Mutating a minibinder against a metallophosphoesterase

The target is a metallophosphoesterase from the Terrabacteria group, or possibly one domain of it.

Target sequence: MIYYISDTHFNDQKIFDKCKRPFESLDEMKETIIKKWNNKVKDTDIVYVLGDIGKDDDPSTIDIFKKLKGHKHLIVGNHDHDMIDAIKKSNVFESIKFIDLIIDGDYKVCVCHYPLMDWMEFNRDELLVYGHIHNKTEKNGYAYKLMKDYYKNLKAYNAGVDVIDFEPRTLKELMKFKEVNKDEPYIN

Starting minibinder sequence: GRRSIFFRLLQFILSLFDMPGNEEVDKLAEKYANQLEKEAKNLSPEEFRERFVEIVNEMMEEALKLQ

In silico complex, binder last:
Amino acid sequence: MIYYISDTHFNDQKIFDKCKRPFESLDEMKETIIKKWNNKVKDTDIVYVLGDIGKDDDPSTIDIFKKLKGHKHLIVGNHDHDMIDAIKKSNVFESIKFIDLIIDGDYKVCVCHYPLMDWMEFNRDELLVYGHIHNKTEKNGYAYKLMKDYYKNLKAYNAGVDVIDFEPRTLKELMKFKEVNKDEPYIN
Amino acid sequence: GRRSIFFRLLQFILSLFDMPGNEEVDKLAEKYANQLEKEAKNLSPEEFRERFVEIVNEMMEEALKLQ
């Protein structure tokens, strides 16, 4: 089974507050994600982690990922690169790439931290799974709204924890989240 | 054309990862964009997709070493 998850931002108080994450604390969020992940993901499963895994330059994030089940692959986000050497040395991730092309059942899937626009126009039989833009935050709400409208009828799926309820999701589950959220009203 | 599209896309990708615009980073984008343009004429759409992903990952690894 292949799962996708993005933008955990472990121990990142700034993102926790900006996204209005629905927990009492950073520790409660962390414990909830670990529990949900390990209840769902088996040791033989594969997880594509689409970046922004923790607070900038905070190696305790690596210790958290050591507790998470499955064969993990990192797709680097904009907050991960300062830790890239430490992440590589830890061997927590079986691969570390900035973008990748994978096979998930009958689907060809491009995985990237960023919501790519021009990428989708090169290959009409390929799906995109992305993160980065989170949800409806006060400062980032325009990007979320713009990309939601742009991708409405395209094969692009948001795997950010703020959209997928803080747990790894299969491709079919990502499609379901997109369908449920398709007609969500504008809010700030 | 396609050359300008690739150069702009690779520059955009570099900017997303907080690679500050300097001459060396911009030269990397130009180098890899030129390589893609040369190769694209001889590749199927599927081969091009795979090659583009390889080039992006190579460029980004090289860019990290410039910091």

All structures here are computer models, and the effects on binding are predicted from them rather than measured.

The first mutant of the binder is L9→Y + M60→A. L9, in helix 1, has no stable partner on the target, while M60, in helix 3, rests against target F98. The pair is predicted to boost binding and becomes the best design so far. Y9 reaches target D118, A60 still meets target F98, and binder M19 now touches target H81 and F98. The tyrosine's longer reach or the room left by alanine could be responsible.

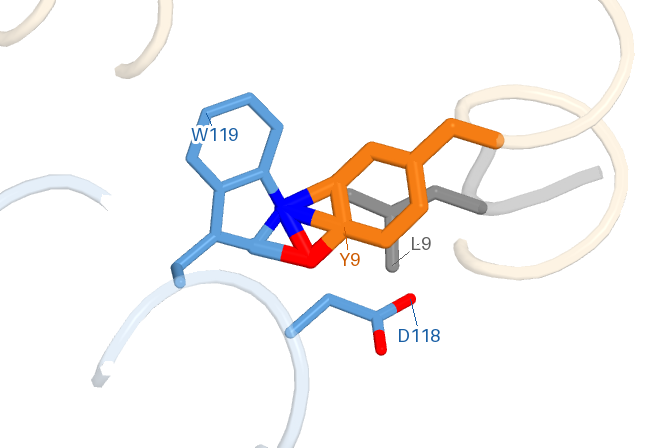
L9→Y near target D118 and W119, with the old side chain in gray, the new one in orange and target residues in blue. Here and below, any dashes link polar atoms that lie close in one sampled model; some don't hold up in repeat predictions, and the text doesn't count them.

Next comes L16→A + Q67→R. L16, in helix 1, lies against target Y114, and Q67, at the binder's C-terminus, makes no lasting contact. Predicted affinity is essentially unchanged, so the mutant is set aside. A16 only grazes target Y114, whereas R67 hydrogen-bonds to target H81. A loss and a gain may cancel, or neither may matter much.

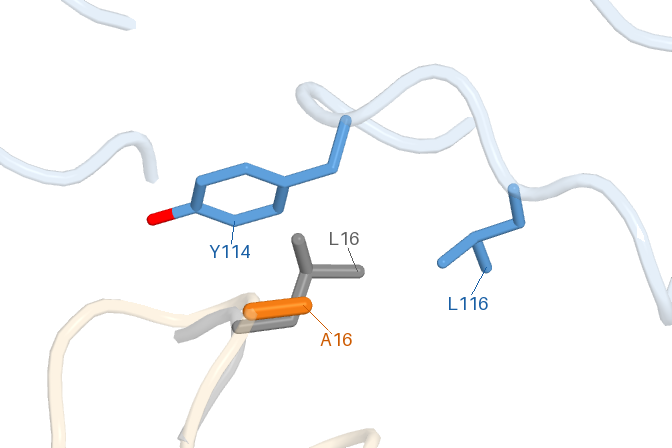
L16→A beside target Y114 and L116.

L16→Y + E46→K changes the same leucine on target Y114, along with a helix 3 glutamate that forms a salt bridge with target K108. This combination is expected to hurt and is dropped. Y16 touches target Y114 and H132, but binder F17 loses target C112 and Y114, and K46 finds no partner. Placing a positive charge near a target lysine probably costs something, and the tyrosine may also crowd its neighbor.

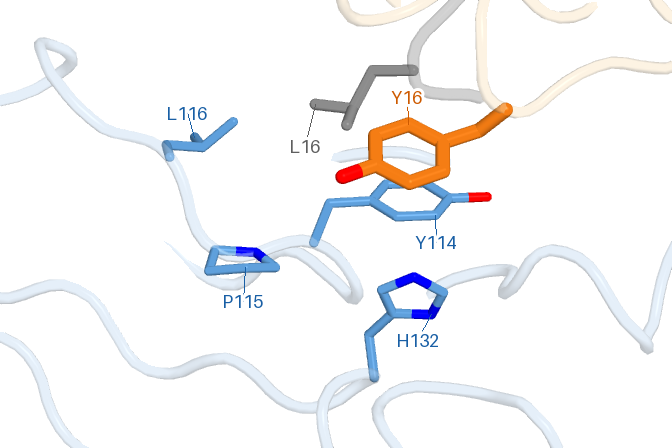
L16→Y among target Y114, P115, L116 and H132.

N57→V + E61→M replaces two polar residues in helix 3. N57 contacts target K97 and I99 and hydrogen-bonds to the backbone of target F98 and I99, while E61 forms a salt bridge with target K88. Predicted affinity decreases sharply, and both mutations are discarded. The binder cannot be placed reliably, so its new contacts are unknown. Valine's side chain cannot make asparagine's hydrogen bonds, which suggests a lost anchor, although removing the glutamate's charge may contribute.

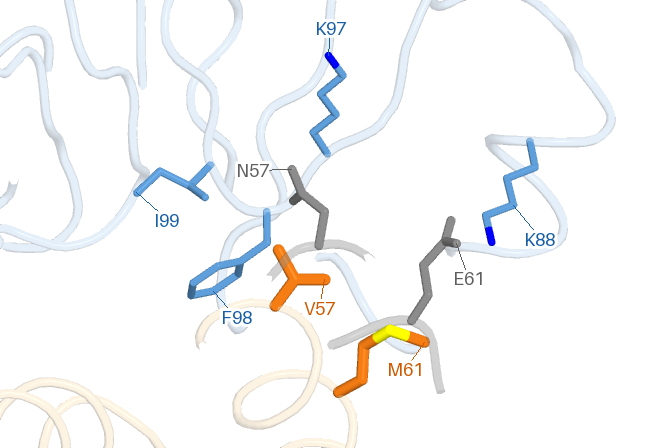
N57→V + E61→M with target K88, K97, F98 and I99.

F48→L + V53→I + V56→I reshapes the hydrophobic face of helix 3. F48 sits against target F122, V53 against target I99 and L101, and V56 against target I99. These mutations are expected to help, and all are carried forward. L48 loses its contact, both isoleucines hold target I99, and I53 also meets target D100. Binder Y9 gains a hydrogen bond to the backbone of target D118. The slightly larger isoleucines plausibly fill the space around target I99 better.

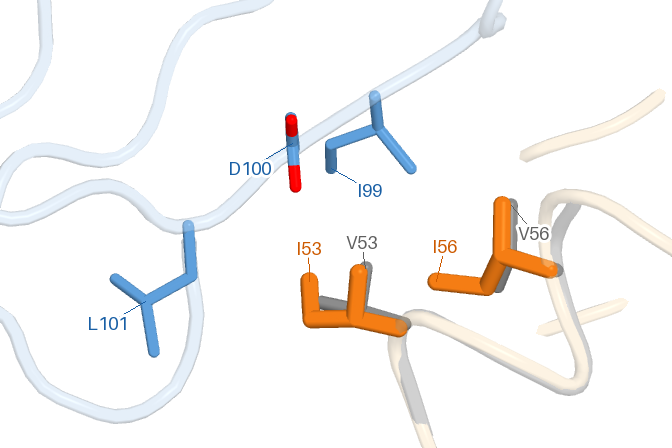
V53→I + V56→I alongside target I99, D100 and L101.

On that background, F12→L + L16→A + I56→T alters a helix 1 phenylalanine with no regular target contact, the leucine on target Y114 and the isoleucine on target I99. The mutant is predicted to diminish binding greatly and is not kept. L12 brushes target D118, A16 and T56 retain their predecessors' partners, and binder Y9 loses its hydrogen bond. Since L16→A appeared in a neutral mutant earlier, a reasonable suspect is threonine's polar hydroxyl beside hydrophobic target I99.

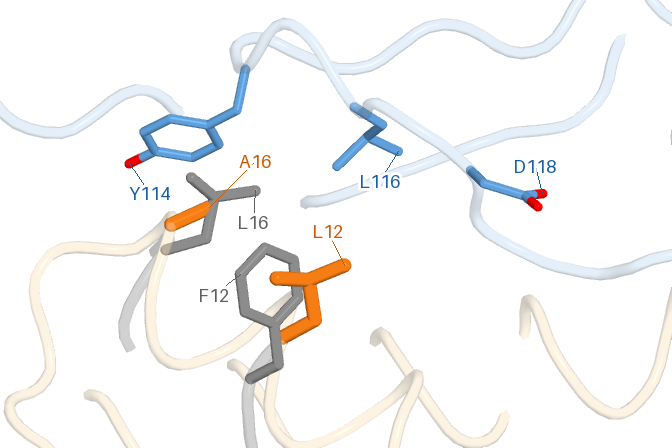
F12→L + L16→A near target Y114, L116 and D118.

F17→M + D18→T + L64→N spans helix 1, the following loop and helix 3. F17 nestles among target F98, C112 and Y114, D18 skims target N78 and Y114, and L64 leans on target H81 and F98. Predicted affinity decreases, leaving the best design so far unchanged. M17 keeps only target F98, T18 has no partner, and N64 hydrogen-bonds to target H81 but leaves target F98. The new polar bond apparently does not repay the lost hydrophobic packing.

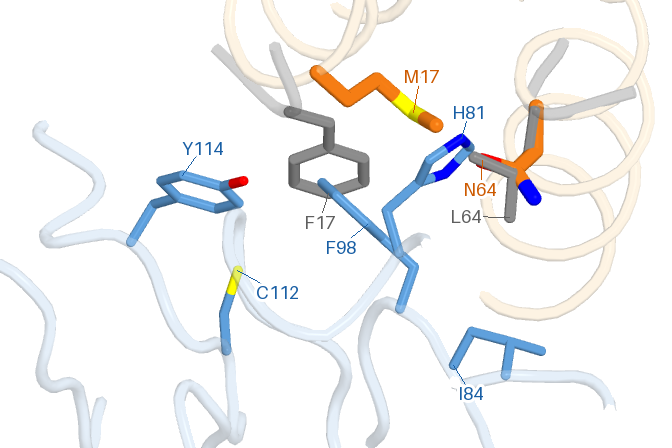
F17→M + L64→N with target H81, I84, F98, C112 and Y114.

In L16→M + R49→Y + I53→T, the outgoing L16 touches target Y114, and I53 touches target I99 and D100. R49, in helix 3, forms a salt bridge with target E126, hydrogen-bonds to the backbone of target W119 and contacts target E121. The set is expected to hurt badly and is abandoned. No dependable binding arrangement emerges. Tyrosine cannot reproduce arginine's charge pairing and threonine offers less hydrophobic surface, so either could underlie the decline.

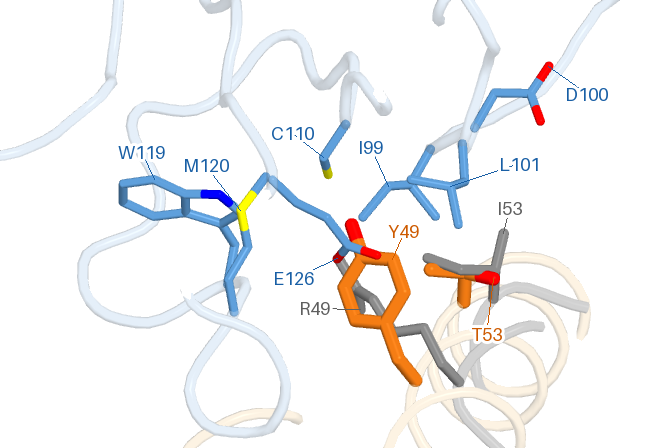
R49→Y + I53→T amid target I99, D100, L101, W119 and E126.

L16→A + D18→G + F52→E trims the leucine on target Y114, removes the aspartate lightly touching target N78 and Y114, and replaces a helix 3 phenylalanine lying against target M120. Predicted affinity increases, making this the best design so far. A16 has only a faint contact with target Y114, and G18 and E52 have no steady partners. Elsewhere, binder Y9 gains target W119 and binder I13 gains target L116. Helix 1 may settle better with less bulk nearby, but the contacts do not clearly explain the gain.

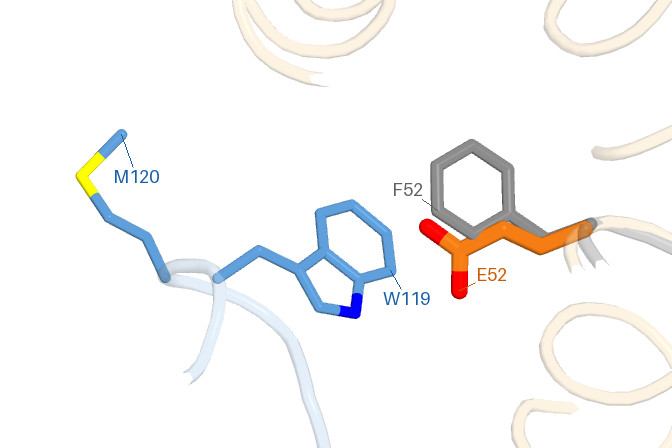
F52→E next to target W119 and M120.

A16→G + E61→Q then removes the methyl group grazing target Y114 and neutralizes the glutamate paired with target K88. Together they are predicted to diminish binding, so neither is retained. The G16 backbone hydrogen-bonds to target Y114, while Q61 merely brushes target K88 and F98. The missing salt bridge is one likely cost, and glycine's tendency to destabilize helices is another.

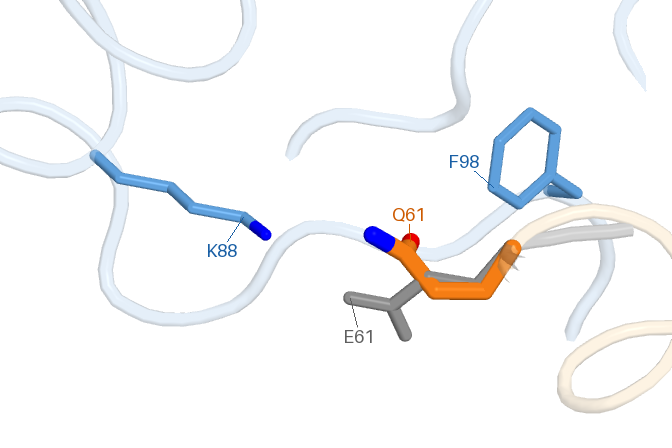
E61→Q beside target K88 and F98.

In I5→V + G21→P + K38→E, only I5, in helix 1, starts with a target partner, M120. G21 lies in a loop and K38 in helix 2. Predicted affinity stays about level, and the mutant is not adopted. None of the new residues engages the target consistently, and binder Y9 and M19 lose target W119 and F98, respectively. The lost contacts seem to be peripheral.

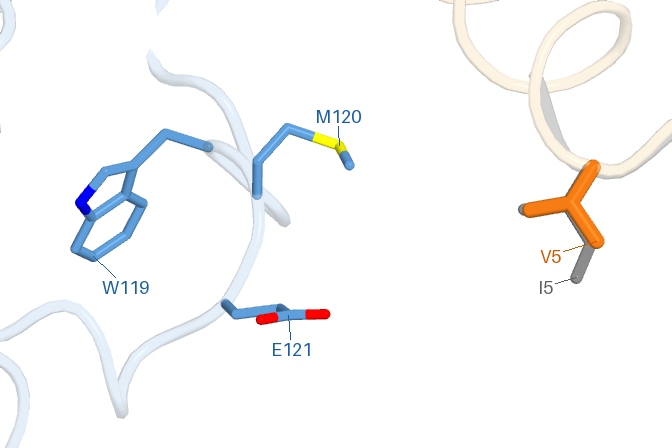
I5→V near target W119, M120 and E121.

R8→W + Y9→W + A16→S falls entirely within helix 1, where R8 has no settled partner, Y9 rests on target W119 and A16 skims target Y114. A steep decrease in predicted affinity follows, and the mutations are left behind. The binder shifts, with W8 just reaching target D118, W9 lying against target I99, L116 and M120, and S16 meeting target Y114. Binder I13, F17 and M19 lose target L116, C112 and F98, respectively. Adjacent tryptophans may force a poorer overall fit despite making new contacts.

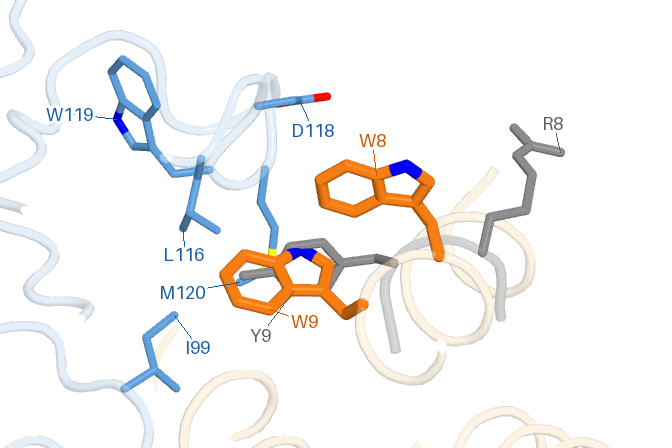
R8→W + Y9→W with target I99, L116, D118, W119 and M120, the old binder overlaid on the new pose.

F12→L + S15→D + Q67→R changes two helix 1 residues and the C-terminus, none of them in sustained contact with the target. This mutant is predicted to boost binding and takes over as the best design so far. The binder repositions so that L12 lies against target F98 and Y114, D15 hydrogen-bonds to target Y114, and R67 bonds to the backbone of target H81. Binder R8 gains a salt bridge with target D118, and binder Y9 moves onto target I99 and L116. F12→L and Q67→R both appeared in mutants that brought no gain, so the benefit probably depends on D15 or on the combination.

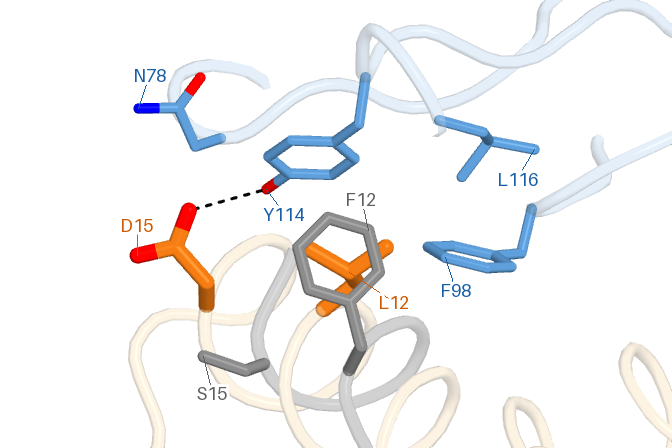
F12→L + S15→D with target N78, F98, Y114 and L116, the old binder superimposed on the new pose.

D15→W + R49→I + L64→D replaces the aspartate bonded to target Y114, the arginine touching target E121 and paired with target E126, and a leucine now only glancing off target I84 and K88. It is expected to hurt severely and goes no further. In the shifted complex, W15 has no partner, I49 hardly reaches target L101 and M120, and D64 hydrogen-bonds to target H81. Binder R8 also loses its salt bridge. The polar links at positions 15 and 49 may have been holding the binder in register.

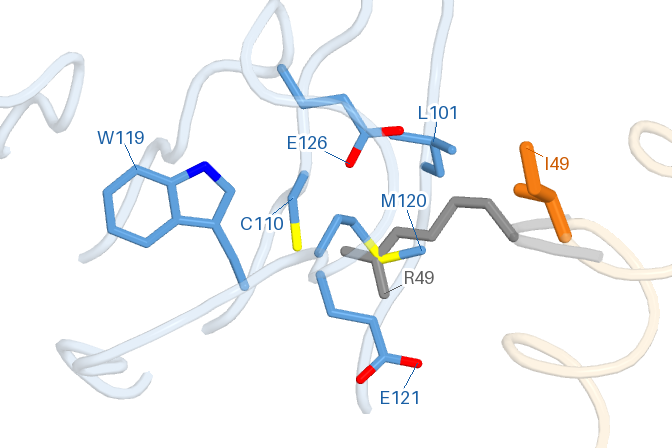
R49→I among target L101, W119, M120, E121 and E126.

S4→R + L64→Y changes a helix 1 serine with no stable target contact and the same leucine near target I84 and K88. Predicted affinity increases, and both mutations are kept. Y64 rests its ring on target I84 and hydrogen-bonds to target D85, while R4 remains unengaged. Tyrosine's match to this partly hydrophobic, partly acidic patch is the likelier cause. The gain comes even though binder R67 loses its bond to the target backbone and binder E52 approaches the like-charged target E121.

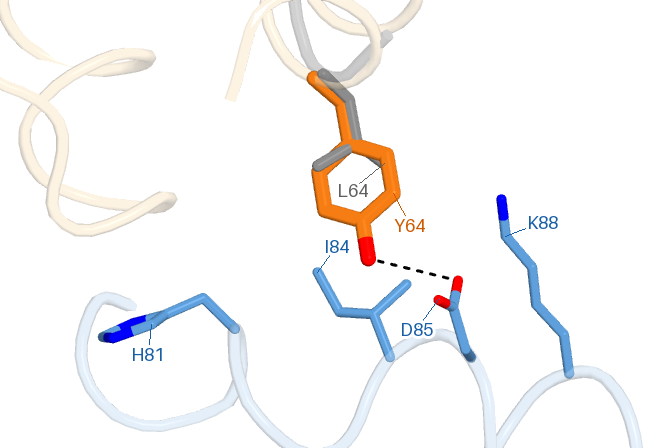
L64→Y beside target H81, I84, D85 and K88.

That mutant is the best design overall, with a confidently modelled interface and far higher predicted affinity than the start.

Final minibinder sequence: GRRRIFFRYLQLILDAFGMPGNEEVDKLAEKYANQLEKEAKNLSPEELREREIEIINEMAEEAYKLR

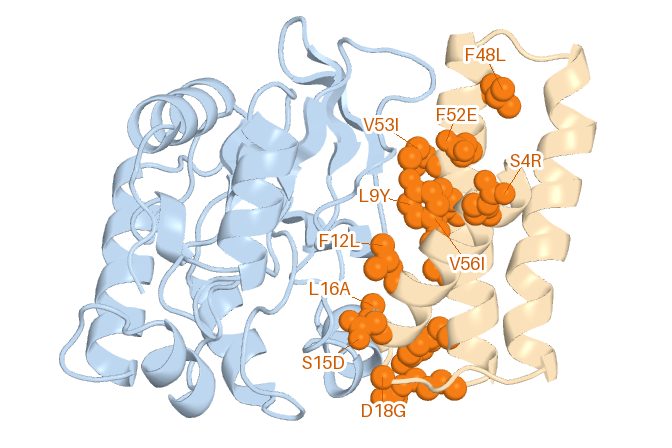
The final complex, with the target in pale blue, the binder in pale orange and side chains that differ from the start as orange spheres.

The predictions favor a binder that covers target F98 and I99 with hydrophobic side chains: Y9, L12 and I13 from helix 1, and I53, I56 and a small A60 from helix 3. Within that patch, binder N57 supplies an amide that bonds to the target backbone. Beside target Y114, they favor a hydrogen-bonding aspartate at binder position 15 and a compact alanine at 16. Target I84 is covered by binder F17 and Y64, with the tyrosine also bonding to target D85. Around the edge, binder R8, E46, R49 and R67 form salt bridges with target D118, K108, E126 and D82, respectively.

Because the mutations came in groups, individual preferences remain inferences. With that caution, the predictions disfavor replacing binder N57 or R49 with hydrophobic or aromatic residues, reversing the charge at 46, putting threonine at 53 or 56, and crowding 8 and 9 with tryptophans. Mutants that neutralize binder E61 also fare worse, although its salt bridge is absent from the final model.